The target is a UTRA domain-containing protein from Seinonella peptonophila, and the starting design is a nanobody of 126 residues.

Target sequence: MLYYHKEQFLDNILHAVSRSYIPDQIPLEELLKLLKEPGASLYKTLEKLEHTPTTCQESLIADVPSKQENKELHLVENSNIPVIKIERKVFDQKQQLIEVYHLICRADCYQFEYKFHL

Starting design: QVQLVESGGGLVQAGDSLRLSCAASGRAFSAPAVGWFRQALGKEREFVAVIFSFFGPPYYTDSVKGRFTISRDNAKNTVYLQMNSLKPEDTAVYYCARAAEFGVYRGSLVGFDFYWGQGTQVTVSS

This is the structural model for those sequences.
């Protein structure tokens, strides 16, 4: 399994932390090599490795951050800045789980918009 | 601007102990991963140990397990590498590295964009 961790900054302010868990049926050594290329994206790279992201299951929760979540976001321990927590499971064209993704972000830094066909 | 400063290297005899320190100027000590790497003469830089801010136990390369301990002192914004039972094979320049974006694969820190210190020499004579 590959664990992938990323802090995301806007104007030197940390606004989100993401964590990805990628299972061993993905050729992880080749994935890591390809992700080092400039402009690489995880989902396009998974597609190159014949694991095309096709569907996902996502949940969003608005919350007040815990003490540990405040530390992770570089905030004071008792900060009341609201957060959005996202859990996403991504499946390929064969319905294999290819990623579990967690995001915690400062809600004061984000707007979420959705478009979908009915 | 963040700078990493390693210290505590030196010349010691086999079986001795050393403690390396990695101190950060500014606020960079809050990085989610801080690791130690080493480079012996004529070899590639290799992973030694990593400590995380948010999850899991430290990881170590196999050759140092049981001899080296990575730790942190939040009051001093410093990460330490305690090196016990040193061997001549441990002779290298030791680098502190910090990562805001990193992977963990097979118990090793893998990264795409590390901040490195200048390094500190450790020499272990037989």
């Amino acid at each position: 399994m590959l664990y992938y961790h990323k802090e995301q900054f806007l104007d030197n302010i940390l606004h989100a932390v993401s964590r990805s868990y990628i299972p061993d049926q993905i050729p992880l050594e080749e994935l890591l090599k390809l992700l080092k290329e400039p402009g690489a994206s995880l989902y396009k790279t998974l597609e190159k490795l014949e694991h095309t992201p096709t569907t996902c299951q996502e949940s969003l929760i608005a919350d007040v951050p815990s003490k540990q979540e405040n530390k992770e976001l570089h905030l004071v321990e008792n900060s009341n800045i609201p957060v959005i927590k996202i859990e996403r499971k991504v499946f390929d064209q064969k319905q294999q789980l290819i990623e579990v993704y967690h995001l915690i972000c400062r809600a004061d830094c984000y707007q979420f918009e959705y478009k979908f066909h009915l | 601007q963040v700078q990493l400063v390693e210290s505590g290297g030196g010349l010691v005899q086999a079986g001795d102990s050393l403690r390396l320190s990695c101190a950060a100027s500014g606020r960079a000590f809050s990085a989610p991963a801080v690791g130690w790497f080493r480079q012996a003469l004529g070899k590639e830089r290799e992973f030694v140990a990593v400590i995380f801010s948010f999850f899991g136990p430290p990881y170590y390369t196999d050759s140092v397990k049981g001899r080296f301990t990575i730790s942190r002192d939040n009051a001093k914004n410093t990460v330490y590498l305690q090196m016990n039972s040193l061997k001549p094979e441990d002779t290298a320049v030791y680098y502190c590295a910090r990562a805001a974006e990193f992977g963990v694969y097979r118990g090793s820190l893998v990264g795409f964009d590390f901040y490195w210190g200048q390094g500190t020499q450790v020499t272990v004579s037989s």

Residues are numbered sequentially along each chain, not by an antibody scheme. All structures and effects on binding described here are computed, not measured.

The nanobody holds on mainly through CDR3. Its A100, F102 and V104 form backbone hydrogen bonds with E7, H5 and Y3 of a target strand, and its E101 hydrogen-bonds to target Y4. Further along, binder Y105, V110 and F112 cover a helical patch made of target L28, L32, L35 and K36, while R106 forms a salt bridge with target E29. CDR1 and CDR2 add contacts at the edge. Each design is compared with the best so far, called the template.

The first design, S30F/F54H, scores as a predicted loss. In CDR1, F30 gives up the serine's backbone hydrogen bond to target H74 and lies against target K71 and E72. In CDR2, H54 leaves those same two residues to hydrogen-bond with target R19. The new contacts apparently do not repay the old.

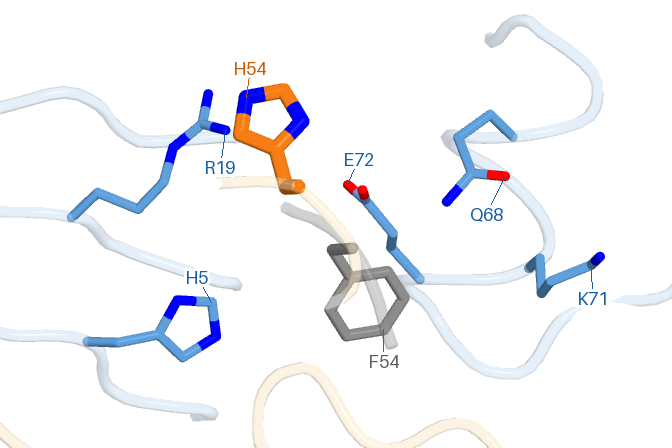
F54H near target R19, K71 and E72, with the old side chain in gray, the new one in orange and target residues in blue. Here and below, any dashes link polar atoms that lie close in one sampled model; the description keeps to bonds found in a majority of the models.

The binder bearing G103S/Y105K is predicted to underperform the template by a wide margin. Binder G103 only grazes target L2, Y3 and Y4, whereas Y105 rests on target L28, E29 and L32. The variant cannot be placed reliably, so no new contacts can be read. Bringing polar and charged groups to a leucine-rich surface is a plausible cause.

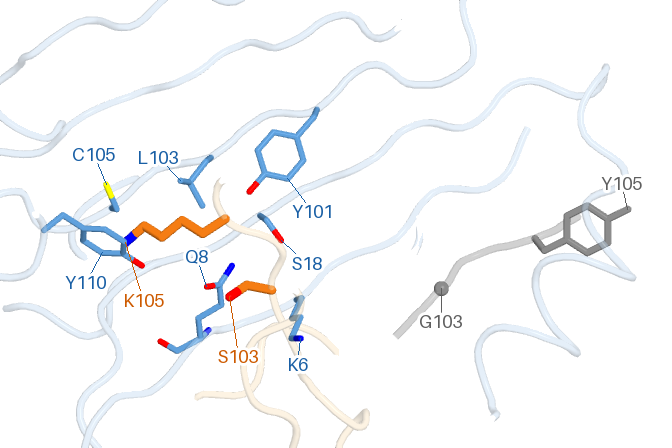
G103S/Y105K laid onto the earlier design's pose, with target residues including K6, Q8 and S18.

In our computational screen, Y105L is predicted to strengthen binding. The leucine keeps the tyrosine's contacts with target L28, E29 and L32 and also reaches target L2. A compact, branched side chain probably nests well among these leucines. This design becomes the template.

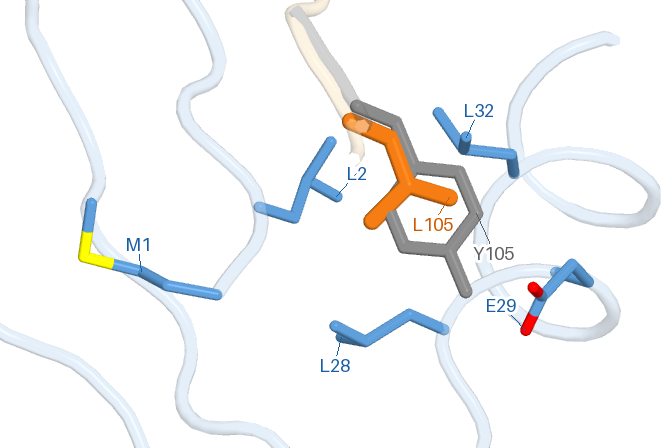
Y105L beside target L2, L28, E29 and L32.

The G103I change hurts predicted binding. Isoleucine fills space the glycine left open, meeting target L2, Y4, L32 and L35, but the pose shifts. Binder R98 gains a salt bridge to target E7, while binder P32, F54 and F112 lose contacts with target E7, E72 and K36, respectively. The added bulk may cost more elsewhere than it earns locally.

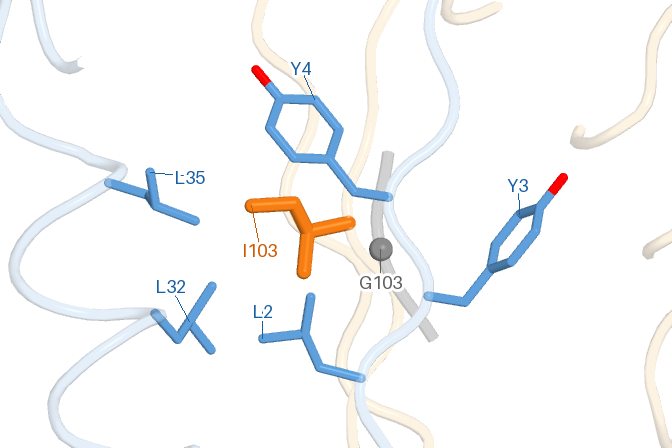
G103I among target L2, Y3, Y4, L32 and L35.

Modelled engagement of the target by the V104I/V110Y variant intensifies. I104 retains the backbone hydrogen bond and packing with target Y3, and Y110 sits on target L32 as the valine did. Larger side chains may cover the same partners more fully, though the two effects cannot be separated. Both substitutions join Y105L in the template.

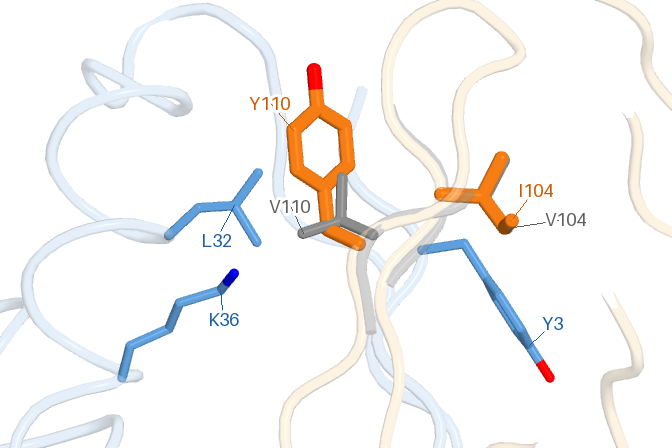
V104I/V110Y with target Y3, L32 and K36.

Carrying G103L/R106N, the modelled complex appears far less stable than the template. Binder L103 reaches target L2, Y4 and L32, but binder F112 loses its hold on that last leucine. The short, neutral N106 merely brushes target E29, so the salt bridge is gone. Either crowding or the missing charge could be responsible.

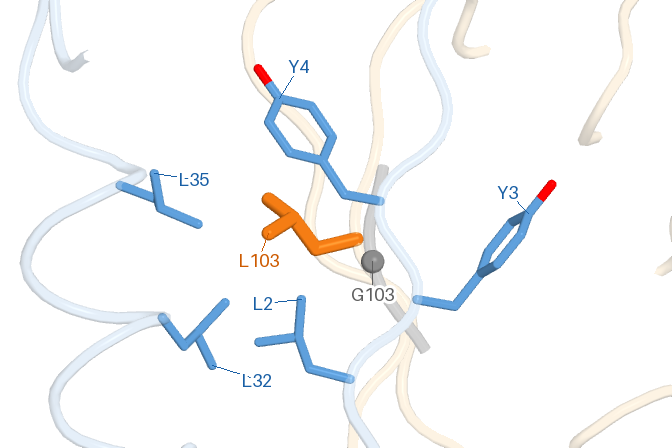
G103L among target L2, Y3, Y4, L32 and L35.

Scored on this newer template, G103I is a large predicted loss. The isoleucine again meets target L2, Y4, L32 and L35, and binder F112 parts from target L32. This suggests that the two binder side chains compete for one patch.

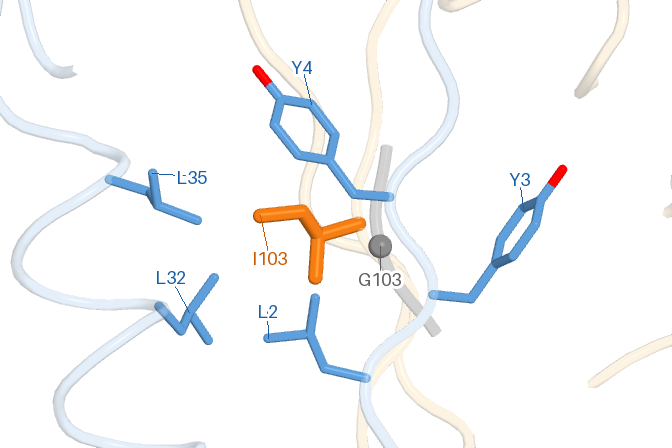
G103I with target L2, Y4, L32 and L35.

The binder bearing L105Y/F112Q falls far short of the template in the prediction. Y105 touches the same target residues as the leucine, although tyrosine was the less favored of the two earlier. Binder F112 had spanned target Y4, L32, L35 and K36, whereas Q112 only skims the last two. Losing this aromatic cover probably adds to the penalty.

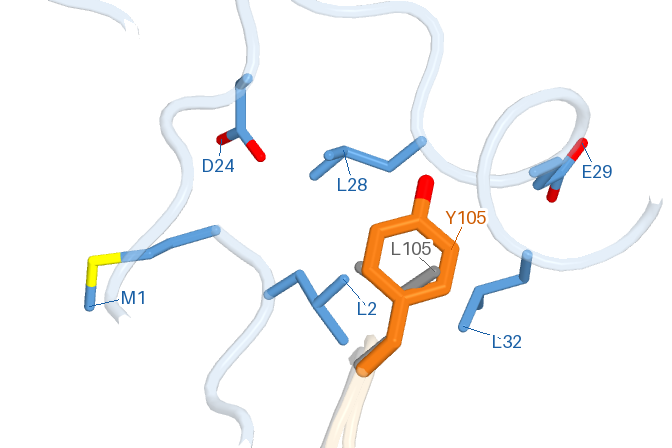
L105Y beside target L2, L28, E29 and L32.

In the screen, A31G is predicted to weaken binding sharply. This CDR1 alanine has no steady target contact, and the glycine scarcely reaches target E7 and H74. Binder R98 gains a salt bridge with target E7 as binder A100 stops packing against it. These contacts hardly explain so large an effect, but glycine may loosen the loop.

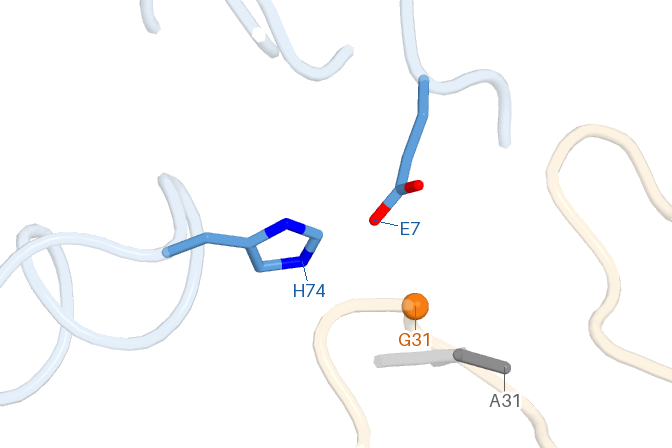
A31G near target E7 and H74.

The F55Q/G103I change helps predicted binding. I103 lies against target L2, Y4 and L32, this time without L35, and binder F112 again loses target L32. In CDR2, neither F55 nor Q55 holds a steady contact by this stage. Since G103I alone did badly on the same template, F55Q makes the difference in this pairing, for reasons the contacts do not reveal. Both substitutions are carried forward.

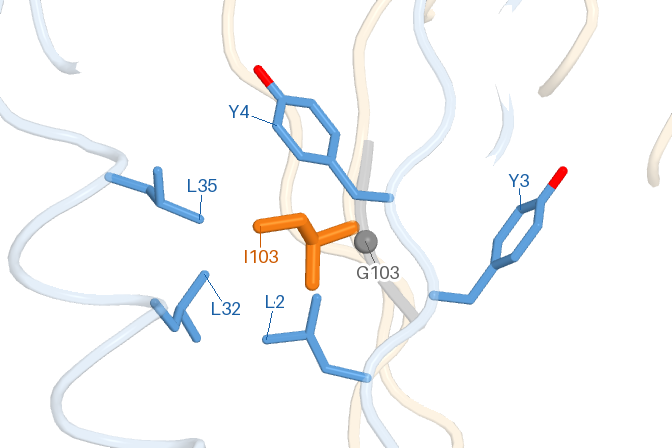
G103I beside target L2, Y3, Y4, L32 and L35.

Predicted engagement by the A33D/F102Y variant wanes markedly. Binder A33 had no steady contact, but D33 puts a negative charge near target E7, where repulsion is likely. Y102 keeps the phenylalanine's packing on target Y3 and H5 and its backbone bond to H5. The pose nonetheless moves, drawing binder P32 and F54 off target H5, and binder S30 off target H74.

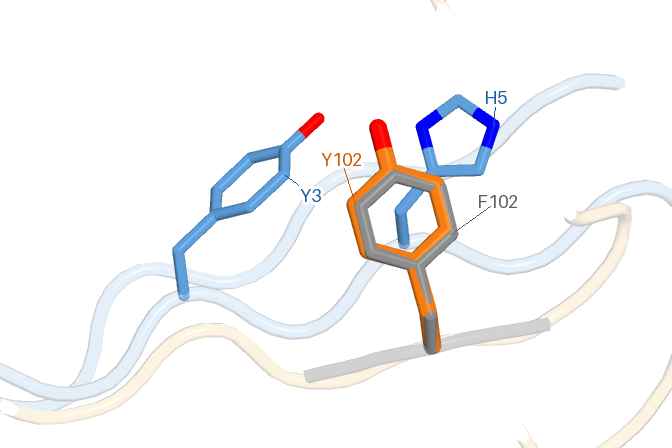
F102Y against target Y3 and H5.

Carrying E101D/F102L, the computed complex appears much less stable than the template. Binder E101 had hydrogen-bonded to target Y4 and leaned on K6, while F102 covered target Y3 and H5. No trustworthy pose emerges for the variant. Shortening the acid and removing the ring may together undermine the center of the strand pairing.

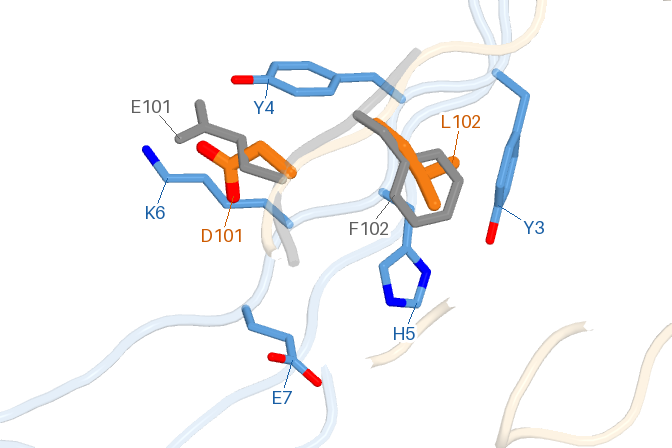
E101D/F102L along the target strand from Y3 to E7.

Scored alone, F102Y is a large predicted loss. The tyrosine keeps the old contacts and even adds a hydrogen bond to target H5. However, binder F54 loses target H5, and binder G111 loses its backbone hydrogen bond to target K36. Accommodating one hydroxyl seems to disturb the surrounding fit, so this substitution could also account for the loss seen with A33D/F102Y.

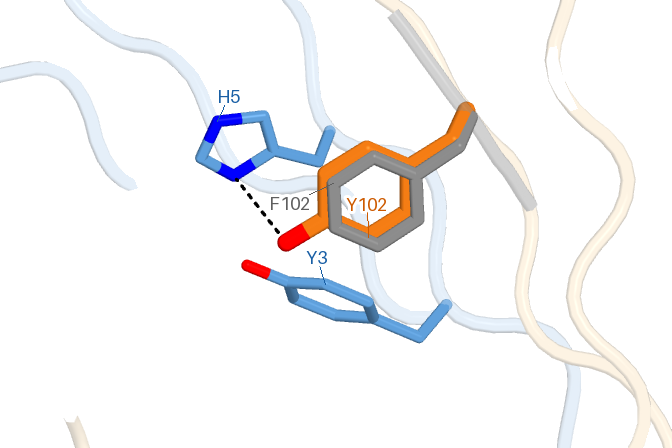
F102Y with target Y3 and H5.

The binder bearing P32D/A100P is predicted to underperform the template badly. Binder P32 had rested on target H5 and E7. The aspartate hydrogen-bonds to target H74 instead, but brings like charge close to E7. P100 preserves the alanine's backbone bond and packing with target E7, so repulsion is an attractive explanation, although the proline may also strain CDR3.

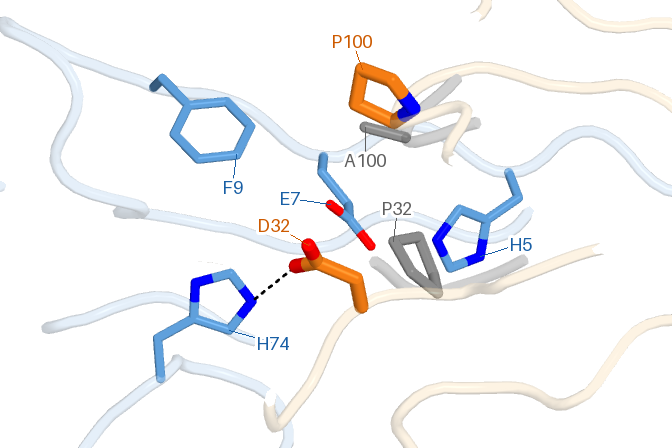
P32D/A100P near target H5, E7, F9 and H74.

In the screen, F54A/A100P is predicted to weaken binding greatly. In the current template, binder F54 lies across target Y3, H5 and R19, and alanine keeps none of these contacts. P100 again holds on to target E7. The missing ring is the visible cost, but proline is never tested alone and may share the blame.

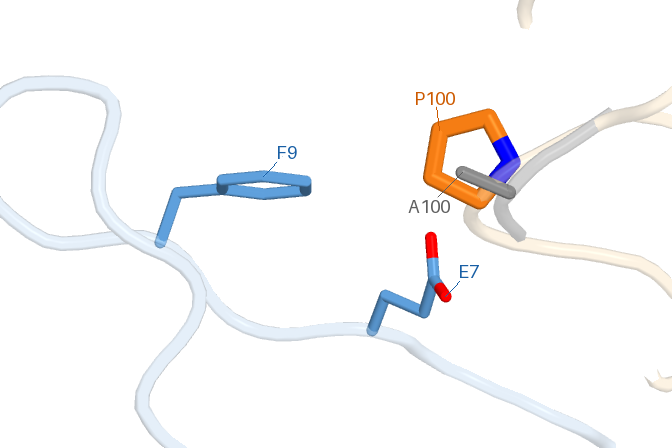
A100P beside target E7 and F9.

The best design overall is the one produced by F55Q/G103I, which also carries V104I, Y105L and V110Y. It is predicted to bind far better than the starting design, and its interface is modelled with confidence.

Final design: QVQLVESGGGLVQAGDSLRLSCAASGRAFSAPAVGWFRQALGKEREFVAVIFSFQGPPYYTDSVKGRFTISRDNAKNTVYLQMNSLKPEDTAVYYCARAAEFIILRGSLYGFDFYWGQGTQVTVSS

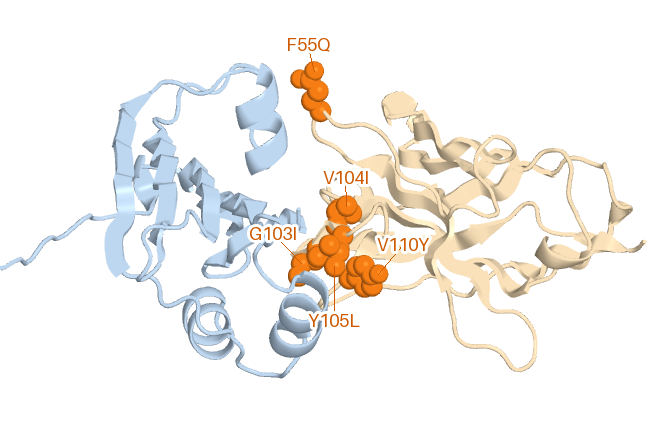
The final complex, with the target in pale blue, the binder in pale orange and side chains that differ from the start as orange spheres.

The predictions favor a CDR3 that pairs its backbone with target Y3, H5 and E7 through binder positions 104, 102 and 100. Along that strand, they favor keeping A100, E101 and the unmodified ring of F102, with F54 alongside. Over the target's L2 and helical patch, they favor hydrophobic cover from L105 and F112, with R106 retained opposite target E29. I104 and Y110 are supported as a pair, and I103 only in the company of Q55.

Substitutions best avoided on this evidence are glycine at binder position 31, tyrosine at 102 and a bulky residue at 103 on its own. More tentatively, because they come only in pairs, the predictions disfavor acids at binder 32 or 33 near target E7, proline at 100, polar residues at 105 or 112, and removal of the phenylalanine at 54. An added contact or hydrogen bond is no guarantee of predicted gain on this target, because neighboring contacts often give way to make room for it.